# Nanobody variants against a Desulfosarcina phasin domain-containing protein

Target, a phasin domain-containing protein from Desulfosarcina: MEMNNFVNQMIKFNQSLFDSTFETSVQFQDQVEKAANTMMDQAEWLPGEGRKIYDTAVEAYKAGRSNFKTYIDDGFQQAGNLFK

Starting nanobody, numbered sequentially along the chain: QVQLQESGGGLVQAGGSLRLSCAASERNRYFSRFGWFRQGPGKEREFAAAILTSDGSTYYADSVKGRFTISRDNDKNTVYLQMNSLKPDDTAVYYCAAGYTSSTYYIPRAERYLYWGQGTQVTVSS

Predicted structure:
Amino acid sequence: MEMNNFVNQMIKFNQSLFDSTFETSVQFQDQVEKAANTMMDQAEWLPGEGRKIYDTAVEAYKAGRSNFKTYIDDGFQQAGNLFK
Amino acid sequence: QVQLQESGGGLVQAGGSLRLSCAASERNRYFSRFGWFRQGPGKEREFAAAILTSDGSTYYADSVKGRFTISRDNDKNTVYLQMNSLKPDDTAVYYCAAGYTSSTYYIPRAERYLYWGQGTQVTVSS
């Protein structure tokens, strides 16, 4: 078995493992957000700015989560290209 | 780089139907909310429909409720807007938009959508 082929298969295996773990984590985090949104919907109006702050923080977190996945995907693609 | 790409617009007779598509980037952006907005001639951009990816909940402006249906292809990161019983007043550029939150408080608010397509023209003739 050629070394580059073996390394490339290991890269793809690790990428698949990361993808599965990440997707599972996303599903869990999205359920946590849904529960948190339900709690925030029941909260009093005090302070009115609190809901906007919460929504903005969730948006920023999820944008960062997506950017992290893209960064990792790009890393796997670059590694795969090196061992073709 | 364009994150969202609309297609399916065109010219149709009143009473007819069109299906718009919006494909999101393959770079795994994990959007939680997709929306369709439209801007008619001389009008402000207005909310038409939205779908949440967490549970598939759909939301519609009163002007399109019962005639438009938003849906999503789970595996292809693609959102559809089925437009039935079209009227001349539906003539507009239709924009696909996306955001990361599942909060319902801001669904009709264009400023809460982070990514936008370039738009597709829908023209309904009388």

All structures here are predicted, and the binding outcomes are computed from them rather than measured.

## 1. Y100R

Y100R, applied to the starting nanobody, is predicted to yield a looser binder. Neither sequence settles into a reliable pose, so contacts cannot explain the effect of this CDR3 substitution. The starting design remains the template, meaning the best design so far.

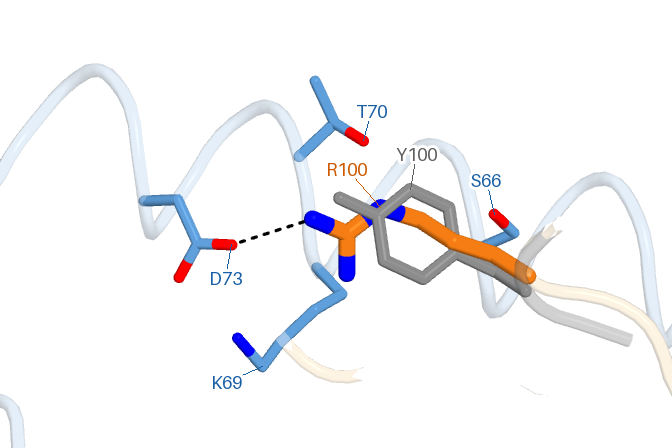
Y100R near target S66, K69, T70 and D73, with the old binder laid onto the new pose (old side chain gray, new orange, target blue). Dashes in these pictures mark polar contacts in a single prediction; some don't hold up in repeat predictions, and the text doesn't count them.

## 2. S32W

S32W may render the binder less potent than the template. A bulky aromatic replaces a small hydroxyl side chain in CDR1, but the pose stays uncertain and offers no structural explanation. The substitution is dropped.

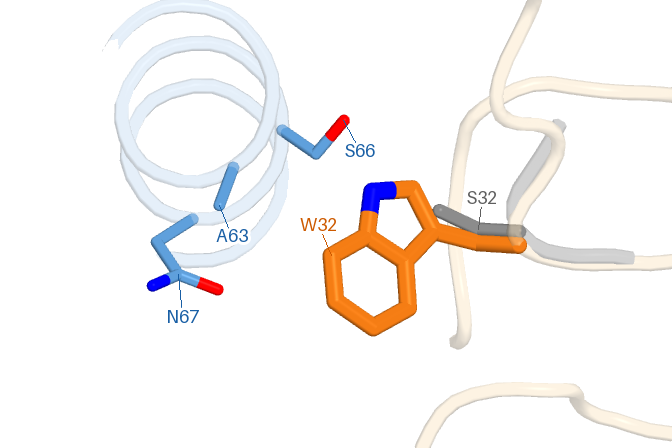
S32W near target A63, S66 and N67, with the old binder laid onto the new pose.

## 3. S32I

The S32I variant is expected to show weaker binding than the template. Placement is again unreliable. Both replacements are larger and more hydrophobic than serine, which hints that a small polar residue suits this position, and S32 stays.

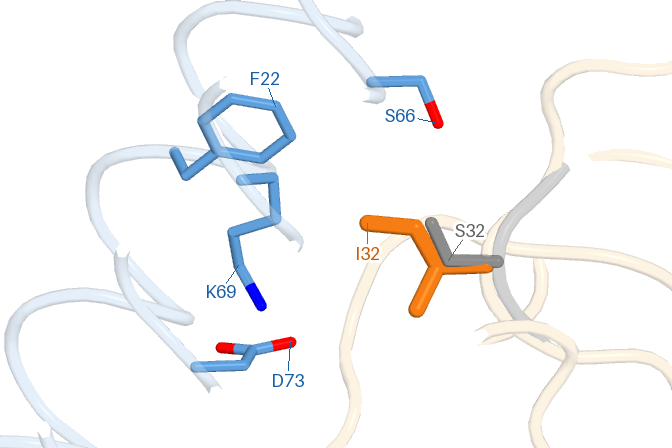
S32I near target F22, S66, K69 and D73, with the old binder laid onto the new pose.

## 4. R33K

Carrying R33K, the nanobody is predicted to be a far stronger binder than the template. A credible pose now emerges, although K33 in CDR1 makes no stable contact with the target. The positive charge is conserved, so the slimmer side chain may act indirectly, perhaps through the arrangement of the loops. This variant becomes the template.

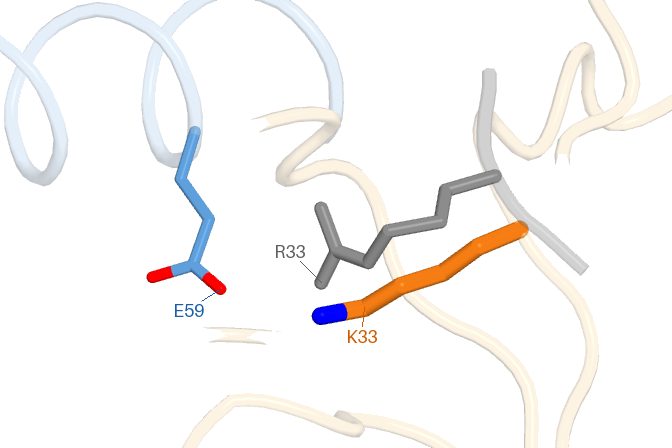
R33K, shown with target E59.

## 5. G99S, R112A, Y113W and L114T

With G99S, R112A, Y113W and L114T in CDR3, predicted binding improves. A112 gives up the arginine's salt bridge with target E59 and hydrogen bond to target T56. However, S99, previously a glycine with no lasting contact, hydrogen-bonds to that glutamate, as does T114, where leucine only packed against it. Binder position 113 has no persistent contact before or after.

The pose shifts: binder R27 gains packing on target T70 and binder Y30 on target E23 and S66, while binder R29 loses its hydrogen bonds to target S66 and N67. Hydroxyl donors suit a carboxylate, but no single substitution can be credited. All four enter the template.

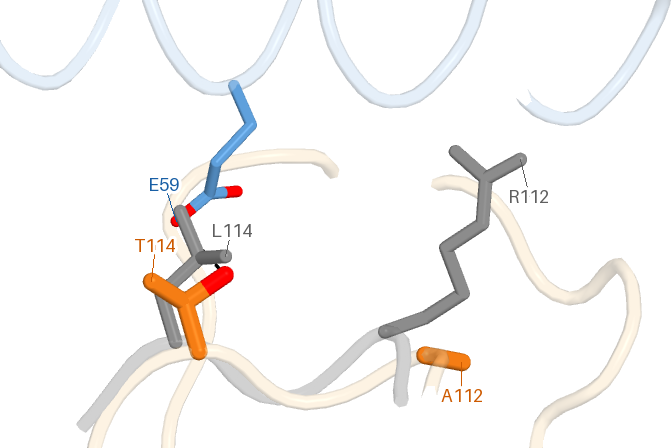
R112A and L114T near target E59, with the old binder laid onto the new pose.

## 6. S99P, Y100R, T101N and Y105F

S99P, Y100R, T101N and Y105F together yield a much looser binder in the model. No dependable pose remains. In the template, binder residues 99 to 101 all hydrogen-bond to target E59, binder T101 also bonds to target E33, and binder Y105 rests on target R51. Proline restricts the backbone and lacks a hydrogen-bond donor, which could disturb this segment, but the effects cannot be separated. The set is discarded.

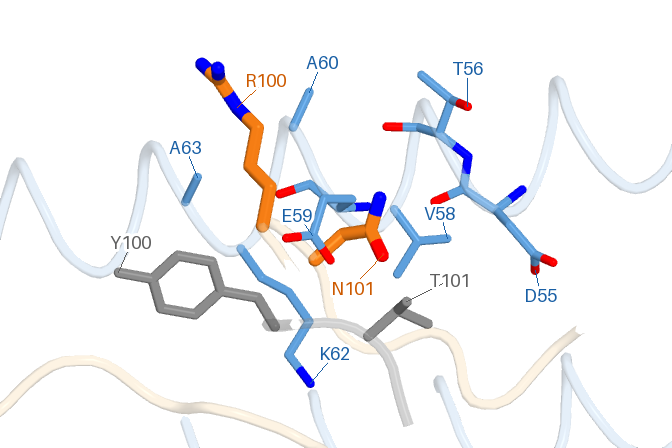
Y100R and T101N near target D55, E59, K62 and A63, with the variant laid onto the earlier pose.

## 7. Y100S

Y100S may render the binder far less potent than the template. The tyrosine lies against target E59, K62, A63 and S66, and its backbone hydrogen-bonds to the first two. Serine keeps those bonds and adds another to target E59, but packs only on target K62.

CDR1 also changes: binder N28 gains contacts while binder R27 loses target T70 and binder Y30 loses target E23. An extra hydrogen bond apparently cannot replace the ring's broad surface, and Y100 stays.

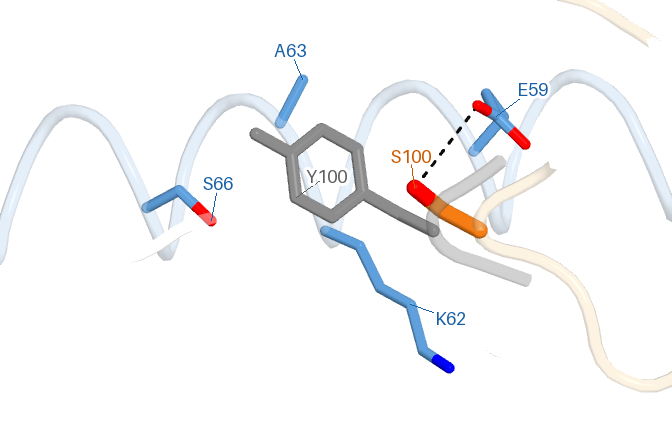
Y100S, shown with target E59, K62, A63 and S66.

## 8. Y30K, Y100R, Y105E and T114L

The variant with Y30K, Y100R, Y105E and T114L is expected to bind much more weakly than the template. It adopts a different pose. Binder Y30 had packed on target F22, E23, V26, S66 and K69, with a hydrogen bond to E23, whereas K30 holds no consistent contact.

Binder R100 forms a salt bridge with target D41, binder E105 only grazes target T56, and binder L114 moves from target E59 to D30, E33 and K34. These contacts seem a poor exchange for those of three tyrosines, and the template is kept.

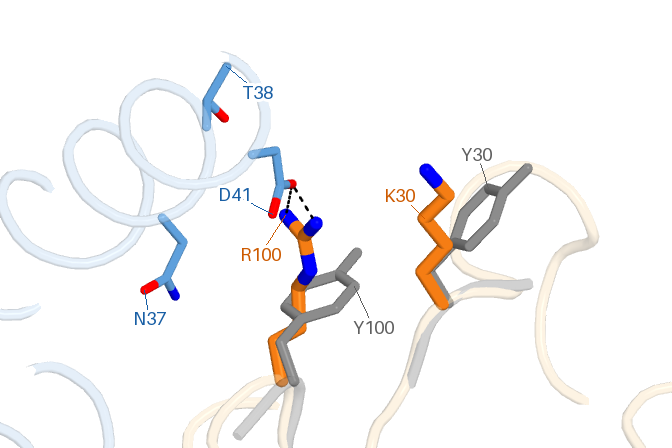
Y100R and Y30K, with target N37, T38 and D41 drawn and the old binder laid onto the new pose.

## 9. Y30L, Y105Q, Y106T and T114K

Carrying Y30L, Y105Q, Y106T and T114K, the nanobody is predicted to be a far weaker binder. Its placement becomes uncertain. The set removes the broad packing of binder Y30, the contact of Y105 with target R51, the glancing contact of Y106 with target G48 and the bond from T114 to target E59. Y30 may be the costliest loss, but no variant tests it alone. None of the four is retained.

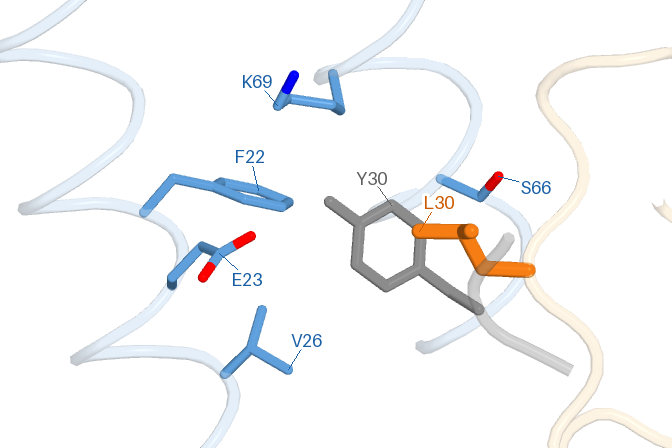
Y30L, shown with target F22, E23, V26, S66 and K69.

## 10. S102A

With S102A in CDR3, predicted binding deteriorates. Alanine preserves the backbone hydrogen bond to target E33 but loses the side-chain bonds to target E33 and N37. Elsewhere, binder N28 gains contacts while binder R27, Y30 and S99 each lose one. The hydroxyl appears to matter in this polar patch, so S102 stays.

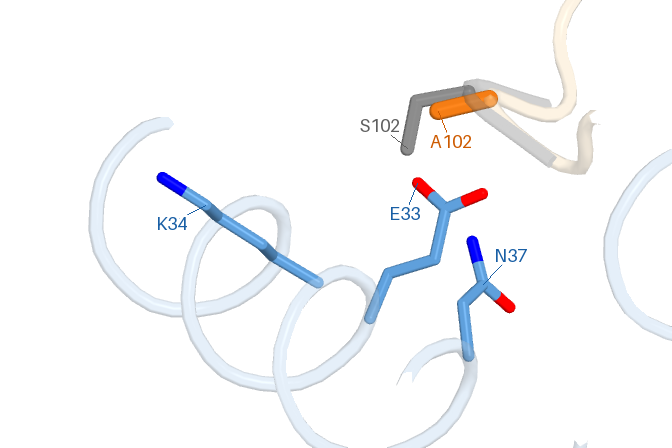
S102A, shown with target E33, K34 and N37.

## 11. P108D

P108D is predicted to yield a tighter binder than the template. Neither residue at this CDR3 position makes lasting contact with the target, and the hydrogen bond from binder S99 to target E59 disappears. The contacts therefore do not explain the gain, which might reflect altered loop flexibility or charge. This variant becomes the template.

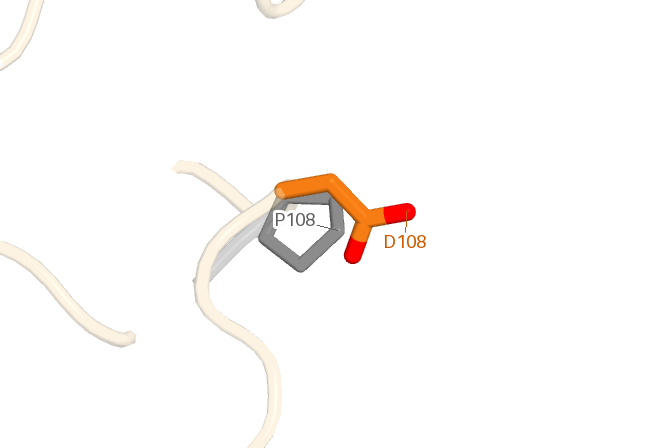
P108D, with no target residue close enough to be drawn.

## 12. S54M

S54M may leave the binder about as potent as the template. The CDR2 serine only brushes target K34, whereas methionine packs on target D30, Q31 and K34. Binder R27 also gains a backbone hydrogen bond to target T70. A hydrophobic chain probably earns little on such a polar surface, and the substitution is not adopted.

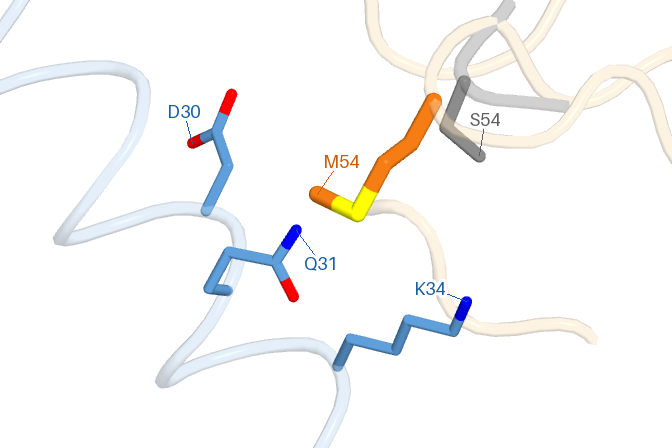
S54M, shown with target D30, Q31 and K34.

## 13. S103Y

The S103Y variant is expected to show weaker binding than the template. The CDR3 serine hydrogen-bonds to target R51 and D55. Tyrosine keeps a bond to R51, trades D55 for D41 and packs on target N37, D41 and R51.

New contacts appear, including a salt bridge from binder R29 to target D73, but binder T101, S102 and Y105 lose interactions with target E33, N37 and R51, respectively. The ring seems to unsettle its neighbors, and S103 stays.

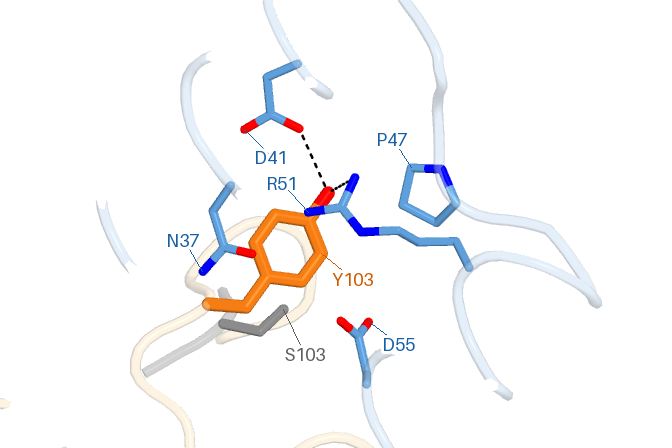
S103Y, shown with target N37, D41, P47, R51 and D55.

## 14. Y105F

Carrying Y105F, the nanobody is predicted to bind about as well as the template. Phenylalanine keeps the packing on target R51 and adds target G48, while binder R29 gains a salt bridge with target D73. The tyrosine hydroxyl appears dispensable, but the template is unchanged.

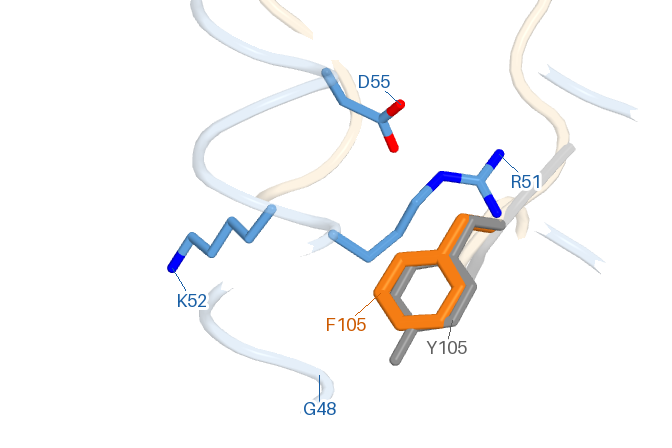
Y105F, shown with target G48, R51, K52 and D55.

## 15. Y100D, T101D, S102T and S103E

With Y100D, T101D, S102T and S103E, predicted binding deteriorates sharply. The pose changes and all four positions lose their stable contacts. Three new carboxylates enter a segment that faced target E33, D55 and E59, so repulsion is a plausible cause, along with loss of the ring. The set is discarded.

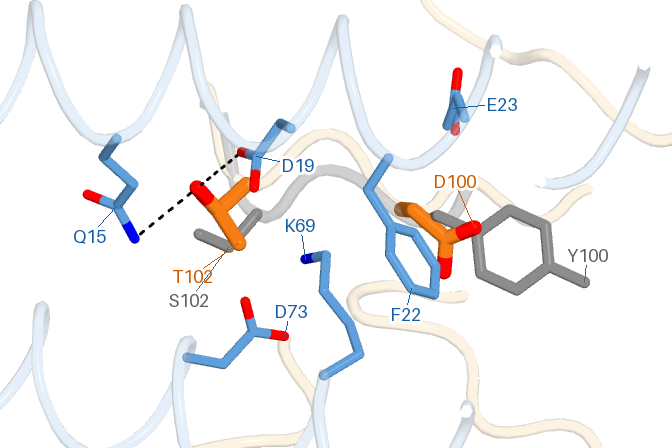
Y100D and S102T, with target Q15, D19, F22, E23, K69 and D73 drawn and the old binder laid onto the new pose.

## 16. Y105W

Y105W yields a binder modelled as roughly equivalent to the template. Tryptophan extends the packing from target R51 to G48 and K52. All three aromatics tried here perform similarly, suggesting that covering R51 is enough. Y105 is kept.

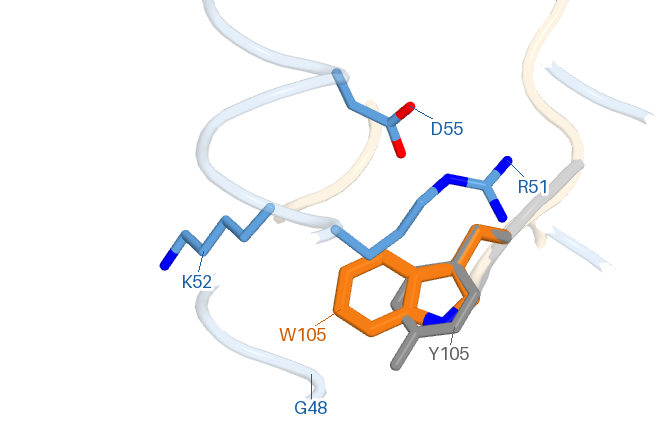
Y105W, shown with target G48, R51, K52 and D55.

## 17. Y100D

Y100D alone may render the binder far less potent than the template. No trustworthy pose is found. Aspartate offers little of the tyrosine's packing surface and would place a negative charge beside target E59. This substitution could by itself account for much of the loss in variant 15, and it is dropped.

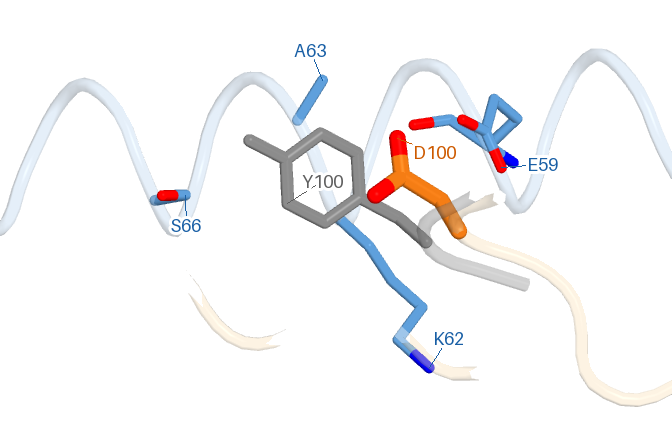
Y100D near target E59, K62, A63 and S66, with the variant laid onto the earlier pose.

## 18. Y100I

The Y100I variant is expected to bind much more weakly than the template. Isoleucine still packs on target E59, K62 and A63, but loses target S66 and the backbone bond to E59. Binder N28 gains contacts, while binder R27 loses its backbone bond to target S66 and binder Y30 releases target E23. Hydrophobicity alone seems insufficient, and the template stands.

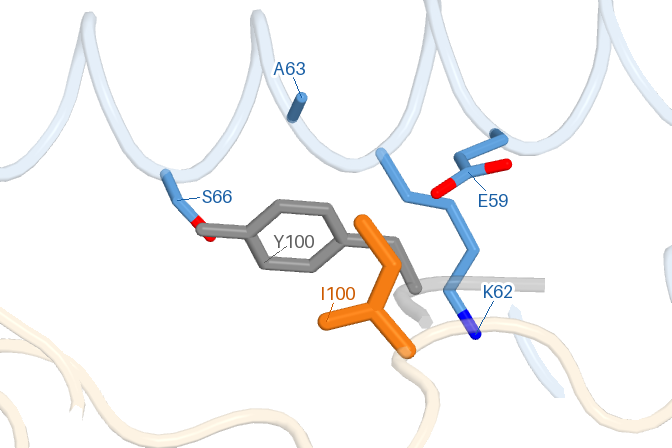
Y100I, shown with target E59, K62, A63 and S66.

## 19. Y100H

Carrying Y100H, the nanobody is probably a weaker binder than the template, as modelled. Histidine keeps both backbone bonds and the packing on target E59, K62 and A63. It does not reach target S66, and binder R27 loses its backbone bond there. The penalty is milder than for serine, aspartate or isoleucine, consistent with a preference for a flat ring of sufficient length. Y100 is retained.

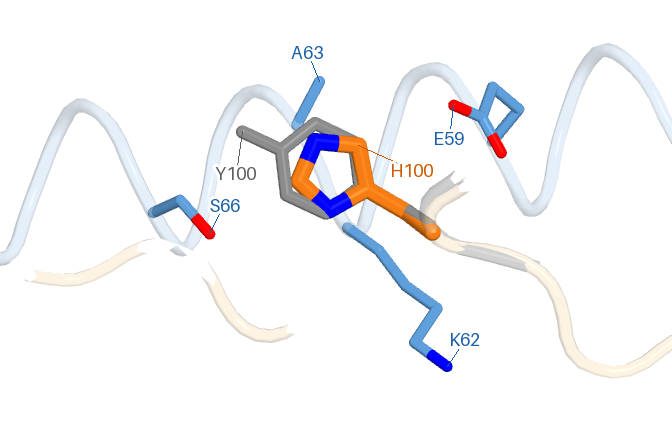
Y100H, shown with target E59, K62, A63 and S66.

## Final design and target preferences

The best design is variant 11, which carries R33K, G99S, P108D, R112A, Y113W and L114T. It has a confidently modelled interface and is predicted to bind far better than the starting nanobody.

Final sequence: QVQLQESGGGLVQAGGSLRLSCAASERNRYFSKFGWFRQGPGKEREFAAAILTSDGSTYYADSVKGRFTISRDNDKNTVYLQMNSLKPDDTAVYYCAASYTSSTYYIDRAEAWTYWGQGTQVTVSS

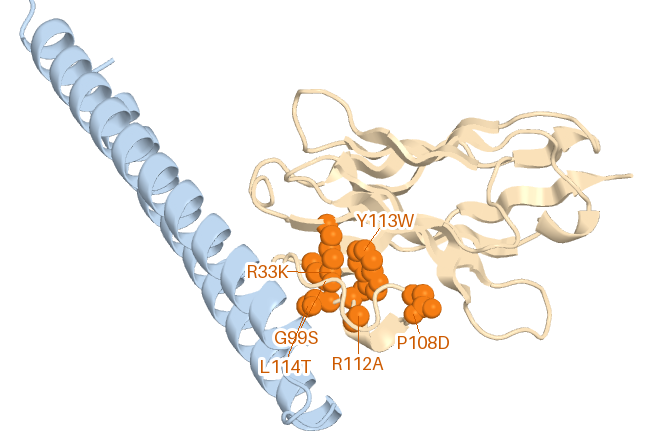
The final complex, with the target pale blue, the binder pale orange and side chains that differ from the start as orange spheres.

The predictions favor a binder that meets this helical surface with tyrosine rings and small hydroxyl side chains. In CDR3, Y100 covers target E59, K62, A63 and S66, and no replacement tried matches it. Binder T101, S102 and S103 hydrogen-bond to target E33, N37, R51, D55 and E59, and T114 adds a bond to E59. Any of three aromatics at binder position 105 serves against target R51.

In CDR1, Y30 packs on target F22, E23, V26 and S66, S32 hydrogen-bonds to target K62, and R27 spans target S66 and T70 and pairs with D74. The models also prefer K33 and D108 in the binder, although neither holds a stable contact.

The predictions disfavor replacing Y100, acidifying binder positions 100 to 103, removing the S102 hydroxyl, or placing bulky residues at 32 or 103. Extra packing at binder position 54 or 105 brings no clear predicted benefit.